Side-chain replacements in a nanobody against an ATP cone protein

The target was an ATP cone domain-containing protein from Thiolapillus sp.

Target sequence: MKTIKRNGQVVEFDATKIEDAVKNCILDAEGLKAPGTTVDAANNSRIHEIARRITTLVVDTLKRRDRENVHIEDIQDQVELALMREGHHQYARA

Starting nanobody, numbered sequentially along the chain: QVQLVESGGGSVQAGGSLRLSCAASGVTDSLSLMGWFRQAPGKQREFVAAIRRSSGSTYYADSVKGRFTITRDNAKNTMYLQMDSLKPEDTAVYYCNALDFRDLKLLGSYWGQGTQVTVSS

Predicted complex (target, then binder):
Amino acid sequence: MKTIKRNGQVVEFDATKIEDAVKNCILDAEGLKAPGTTVDAANNSRIHEIARRITTLVVDTLKRRDRENVHIEDIQDQVELALMREGHHQYARA
Amino acid sequence: QVQLVESGGGSVQAGGSLRLSCAASGVTDSLSLMGWFRQAPGKQREFVAAIRRSSGSTYYADSVKGRFTITRDNAKNTMYLQMDSLKPEDTAVYYCNALDFRDLKLLGSYWGQGTQVTVSS
């Protein structure tokens, strides 16, 4: 399975980039609160587990489509949906 | 800046129906996914339904499939949740949520103030 970027470039599909992006989304969402007073930095393993779970869900959904190539917008759509559905428990404290 | 305002909540007997509305205002061009959550007293907030603005694709929690229908009116920037065959277990505060997500970055997550739905036995 390969990824089609917005510029039309075709690259190898890389699930680690998805996982890193999800981790950054979670960190950014938690960092949007008042600095130093509401930030919970103690739970990095929790954030990694959520990112891995979301990444697995996204990859499995894309693979079920049985397509040789996946557009970057489709990847973004699935990440966004998974963040809304599965990230609720984590964003609820936000 | 985006503001979300829910309406349509109220009290209804079991088996009845309600229609919730979520009107979005402000800079709404980039909102790609809108959805509904609910929170019953003493419970965690849970996902109910979502709709993608571009494609109209809909997604539902298993507990509401077949009873709830999410729709949208892009001209009014309003999304709706039609709730049929209501059960006492549906009693909760319902919140609308909208995401601004681009380039694998969460640029914004917006919440309404919530609207109470009460379903009596």

All structures and effects on binding described here were computed rather than measured, and are at best plausible estimates.

1. The first mutant carried Leu104Phe in CDR3. The leucine lay against target Ala21, Gln76 and Val79, and its backbone formed a hydrogen bond to Gln76. Predicted affinity increased greatly, and this mutant became the working design. Phe104 kept those contacts and also reached target Ile72 and Ile75. The larger ring probably filled a hydrophobic patch on the target's helices that leucine had only partly covered.

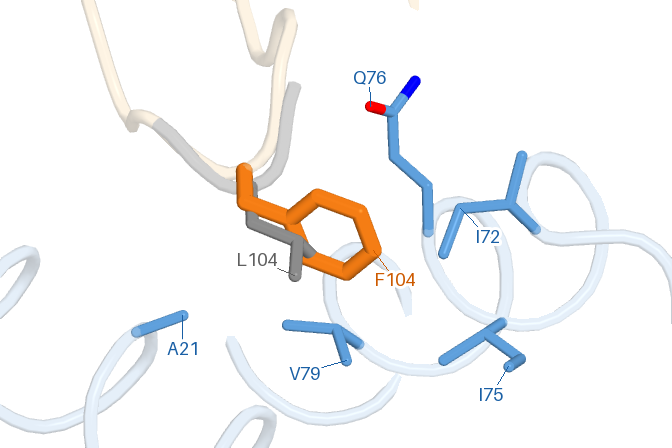
Leu104Phe, with the old side chain in gray, the new one in orange, and target Ala21, Ile72, Ile75, Gln76 and Val79 in blue. These views use one predicted model apiece and draw its polar contacts as dashes; the text follows the consensus of the predictions, so the two can differ.

2. Ser32Thr altered a CDR1 residue that only grazed target Glu80. Predicted affinity was essentially unchanged, and the working design kept its serine. Threonine made the same marginal contact, suggesting that an extra methyl group beside the hydroxyl was tolerated but added little.

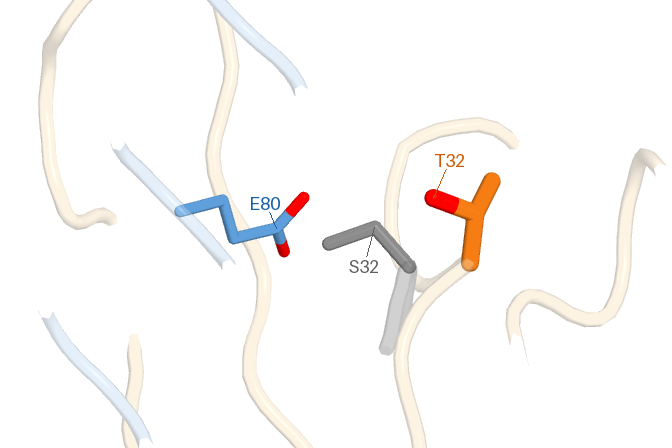
Ser32Thr beside target Glu80.

3. Ala50Asp, Asp103Ile and Phe104Tyr were made together. Ala50 in CDR2 lay just within reach of target Met84, and Phe104 covered the hydrophobic patch. Asp103 formed a salt bridge with target Arg6 and a backbone hydrogen bond to Gln76. The combination was predicted to weaken binding severely and was dropped. The mutant could not be placed reliably on the target. Loss of the salt bridge, a charge beside methionine or a hydroxyl among nonpolar residues could each have contributed.

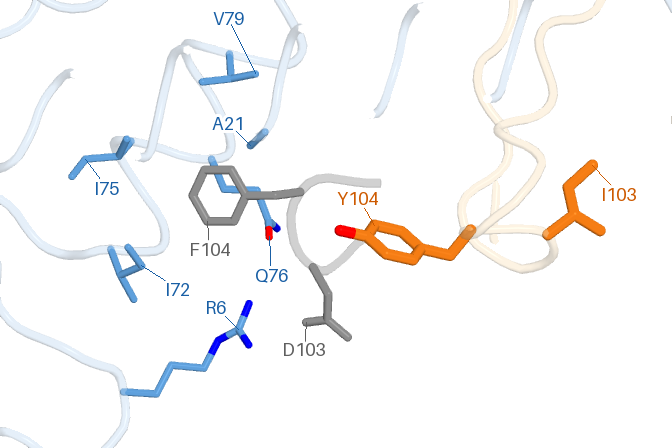
Phe104Tyr and Asp103Ile laid onto the working design's pose, near target Arg6, Ile72, Ile75 and Gln76.

4. Leu106Tyr replaced a CDR3 leucine that rested on target Cys25. A large decrease in predicted affinity followed, so the leucine stayed. No dependable model of the complex emerged. The space near Cys25 may have suited a compact aliphatic group better than a long, rigid ring with a polar tip.

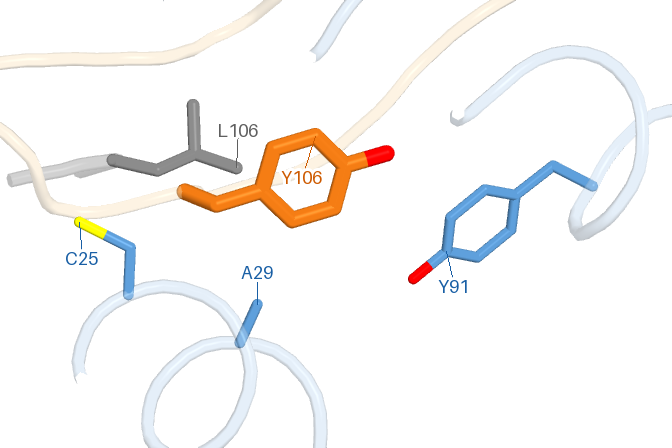
Leu106Tyr with target Cys25, Ala29 and Tyr91.

5. Phe101Ala removed a CDR3 ring that lay across target Gln76, Val79, Glu80 and Leu83. Predicted affinity decreased sharply, and Phe101 was retained. The mutant's position on the target was uncertain. A methyl group cannot span successive helical turns as a phenyl ring can, so the replacement probably removed a central piece of nonpolar packing.

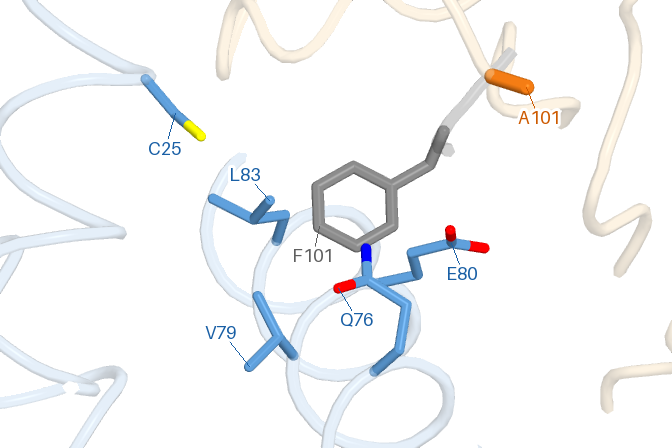
Phe101Ala with target Cys25, Gln76, Val79, Glu80 and Leu83.

6. The next mutant combined Leu99Lys, Phe101Glu and Leu106Asn in CDR3. The original residues touched target Met84, the helix from Gln76 to Leu83, and Cys25, respectively. Binding was predicted to be much weaker, and none of the replacements was kept. No convincing arrangement of the two proteins was found. Charged and polar groups are costly to remove from water, which probably made them poor partners for this largely nonpolar surface, although their separate effects were unknown.

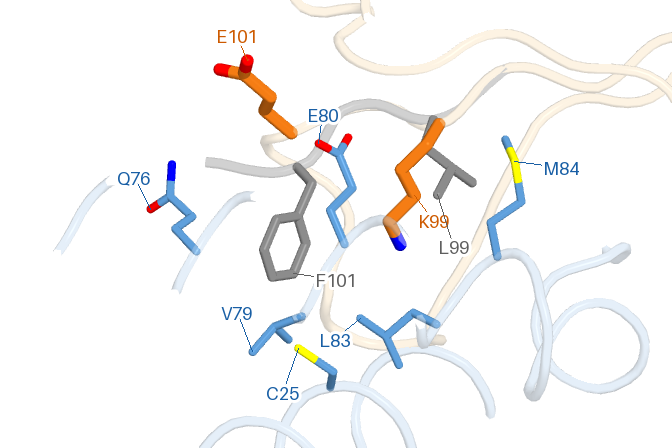
Phe101Glu and Leu99Lys laid onto the working design's pose, near target Val79, Glu80, Leu83 and Met84.

7. Tyr59Leu changed a CDR2 residue that leaned on target Leu81. The replacement was predicted to weaken binding substantially and was set aside. Leu59 still touched Leu81, but Phe101 lost contact with target Val79, and Phe104 lost its backbone hydrogen bond to Gln76. The broad tyrosine ring may have helped hold the nanobody at an angle that seated CDR3.

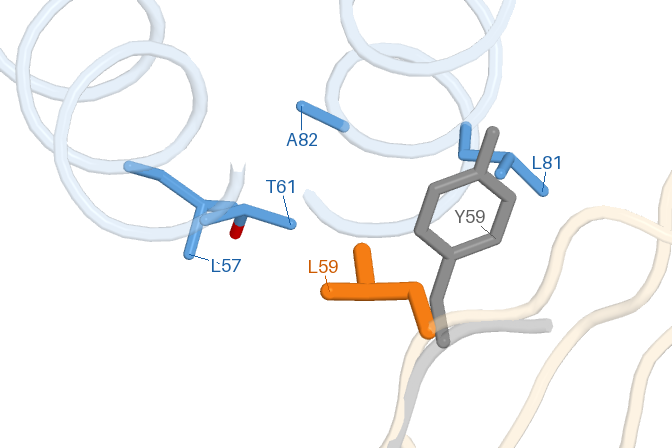
Tyr59Leu with target Leu57, Thr61, Leu81 and Ala82, the earlier binder laid onto the mutant's pose.

8. Leu33Gly and Gly35Lys in CDR1 were combined with Phe101Val. Leu33 contacted target Glu80, Leu81 and Met84, Gly35 lightly brushed Met84, and Phe101 lay along the same helix. Predicted affinity fell steeply, leaving the working design unchanged. The complex could not be modelled with confidence. Shrinking two hydrophobic side chains presumably cost packing, and lysine may have crowded Met84, but no single replacement could be blamed.

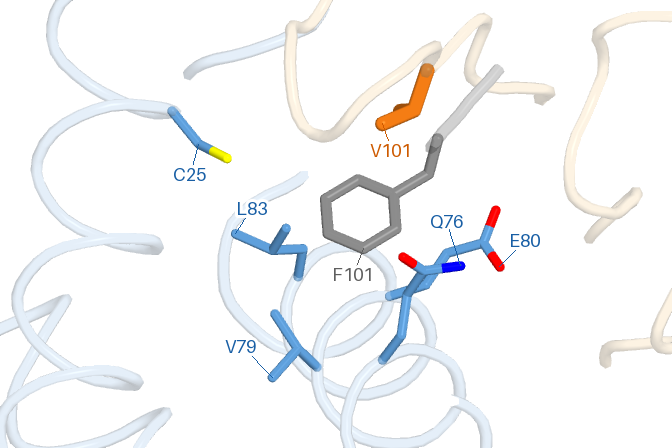
Phe101Val laid onto the working design's pose, near target Gln76, Val79, Glu80 and Leu83.

9. Leu107Glu put a charge at a CDR3 position with no consistent target contact. Predicted affinity stayed about level, and the replacement was not carried forward. Glutamate likewise found no lasting partner. This side chain probably pointed away from the interface, even though its neighbor Leu106 took part in it.

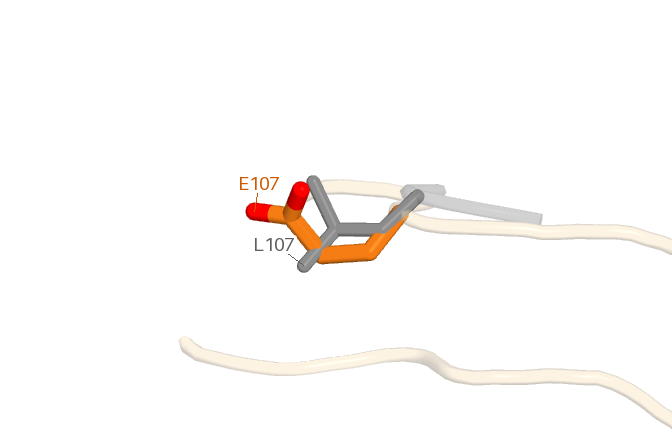
Leu107Glu, with no target residue near enough to be drawn.

10. Ser32Val returned to the serine at the edge of target Glu80. Predicted affinity decreased markedly, and serine was kept. Valine pressed more closely on Glu80, while Phe101 lost its contact with target Val79. Because the similarly shaped threonine had been tolerated, branching alone was an unlikely cause. The position more probably favored a hydroxyl over a wholly nonpolar group beside the carboxylate.

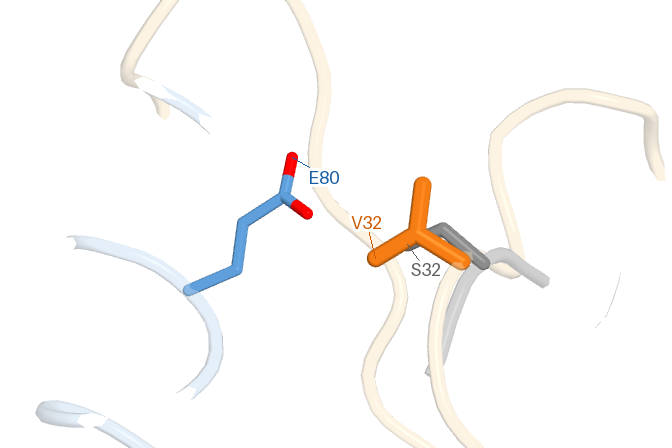
Ser32Val beside target Glu80.

11. Ser32Ala, Ala50Phe and Leu99Phe were introduced together. Ser32 and Ala50 made glancing contacts with target Glu80 and Met84, respectively, and Leu99 sat against Met84. The set was predicted to weaken binding greatly and was discarded. There was no trustworthy structure from which to read new contacts. Two added rings may have overfilled the space around Met84, or the missing hydroxyl at position 32 may have mattered.

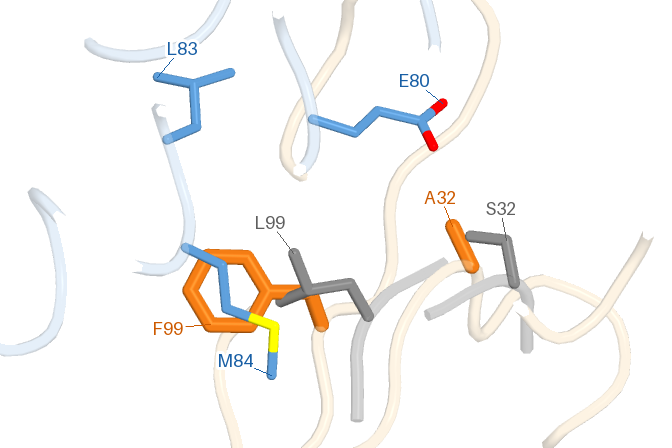
Leu99Phe and Ser32Ala with target Glu80, Leu83 and Met84.

12. Gly35Asp added a side chain where glycine had scarcely reached target Met84. The mutant showed a large drop in predicted affinity and was not kept. Asp35 lay close to the negative charge of target Glu80. Nanobody Arg52 lost its salt bridge to Glu80, and its hydrogen bond moved from the backbone of target Asp77 to that of Glu73. Leu33 exchanged target Met84 for Asp77, and Phe47 gained contact with target Leu81. Repulsion between the carboxylates probably drove this rearrangement.

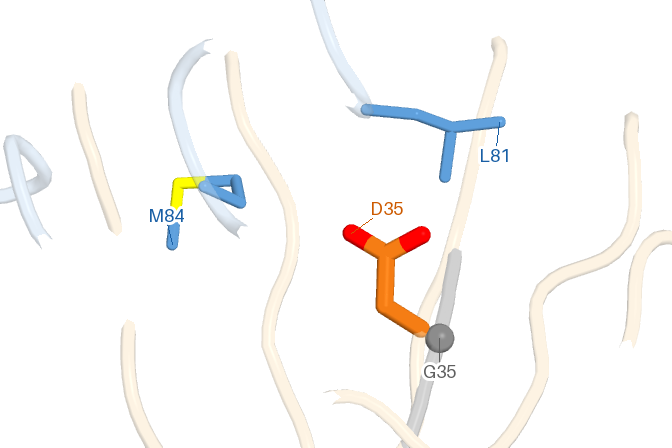
Gly35Asp with target Leu81 and Met84, the earlier binder laid onto the mutant's pose.

13. Ser32Asn, Gly35Asp and Ala50Gly changed small residues in faint contact with the target, the first at Glu80 and the others at Met84. Predicted affinity decreased greatly, and the working design stood. The binding geometry was left unresolved. Gly35Asp had been harmful alone and could have accounted for the result, so little could be learned about its companions.

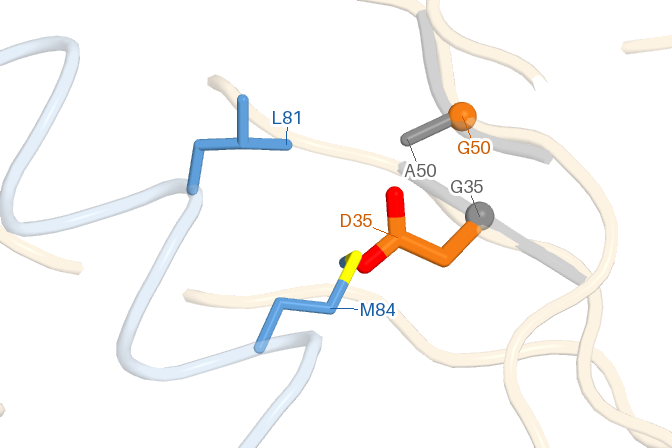
Gly35Asp and Ala50Gly laid onto the working design's pose, near target Leu81 and Met84.

14. Another mutant joined Ser32Leu, Asp103Leu and Phe104Pro. Ser32 bordered target Glu80, Asp103 paired with target Arg6, and Phe104 occupied the patch around Ile72 and Ile75. These replacements were predicted to weaken binding severely, and none was adopted. Modelling gave no reliable complex. The hydroxyl, the salt-bridging charge and the ring were all removed at once. Proline, which restricts the backbone and lacks an amide hydrogen, may also have distorted CDR3.

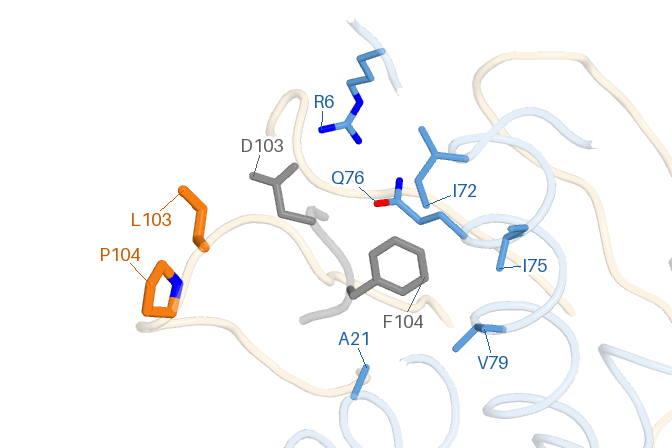
Phe104Pro and Asp103Leu laid onto the working design's pose, near target Arg6, Ile72, Ile75 and Gln76.

15. Phe104Lys replaced the ring that contacted target Ala21, Ile72, Ile75, Gln76 and Val79. Predicted affinity dropped far below that of the working design, which kept Phe104. The nanobody shifted, and Lys104 left the patch to skim target Ala29 and Glu30. Phe101 lost contact with target Gln76 and Val79, and Arg52 lost its hydrogen bond to the backbone of target Asp77. New contacts from Phe47 to target Leu81 and from Tyr59 to Asp77 did not compensate. The hydrophobic patch probably could not accommodate a buried charge.

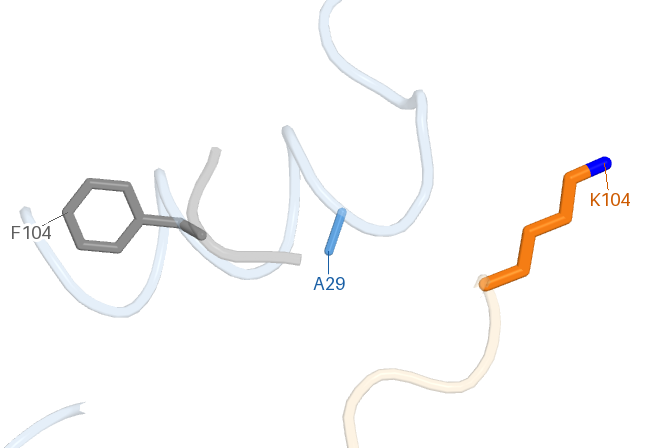
Phe104Lys with target Ala29, the earlier binder laid onto the mutant's pose.

16. Ser32Thr was combined with Leu99Phe and Ser109Ile in CDR3. Ser32 just reached target Glu80, Leu99 touched target Met84, and Ser109 rested on target Tyr91. The combination was predicted to strengthen binding and became the working design. Phe99 contacted target Glu80, Leu83 and Tyr91 as well as Met84, and Ile109 added target Ala29 while keeping Tyr91. The backbone of nanobody Tyr60 gained a hydrogen bond to target Arg85. Thr32 remained marginal and had been neutral alone, so the gain probably came from broader hydrophobic packing at position 99, position 109 or both. The result also suggested that Phe99 was not by itself the problem in mutant 11.

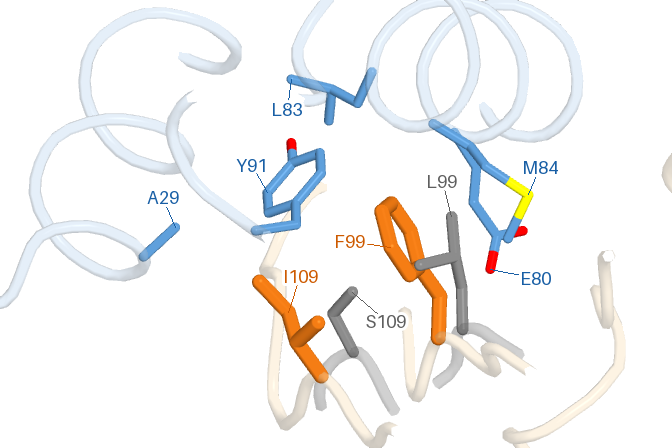
Leu99Phe and Ser109Ile with target Ala29, Glu80, Leu83, Met84 and Tyr91.

Mutant 16 was the best design overall, carrying Ser32Thr, Leu99Phe, Leu104Phe and Ser109Ile. Its predicted affinity was far higher than that of the starting nanobody, and its interface was modelled with moderate confidence.

Final sequence: QVQLVESGGGSVQAGGSLRLSCAASGVTDSLTLMGWFRQAPGKQREFVAAIRRSSGSTYYADSVKGRFTITRDNAKNTMYLQMDSLKPEDTAVYYCNAFDFRDFKLLGIYWGQGTQVTVSS

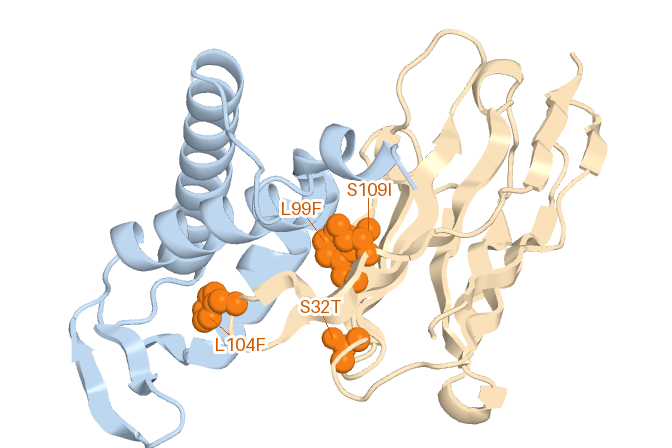
The final complex, with the target in pale blue, the nanobody in pale orange and the side chains that differ from the start as orange spheres.

For this target, the predictions favored a hydrophobic CDR3 face spread over the helices. They preferred Phe104 on the target's Ile72 and Ile75 patch, Phe101 across Val79 and Leu83, and Leu106 on Cys25. Phe99 and Ile109, introduced together, extended the packing around target Met84, Tyr91 and Ala29. Outside CDR3, tyrosine was preferred to leucine at position 59, while Leu33, Phe37 and Phe47 gathered around target Met84. Arg52 paired with target Asp77 and Glu80, and Asp103 with target Arg6, although neither nanobody residue was tested alone. Position 32 suited serine or threonine, and position 35 was best left as glycine. The predictions argued against a positive charge at 104, an acid at 35, valine at 32, tyrosine at 106 and removal of the ring at 101.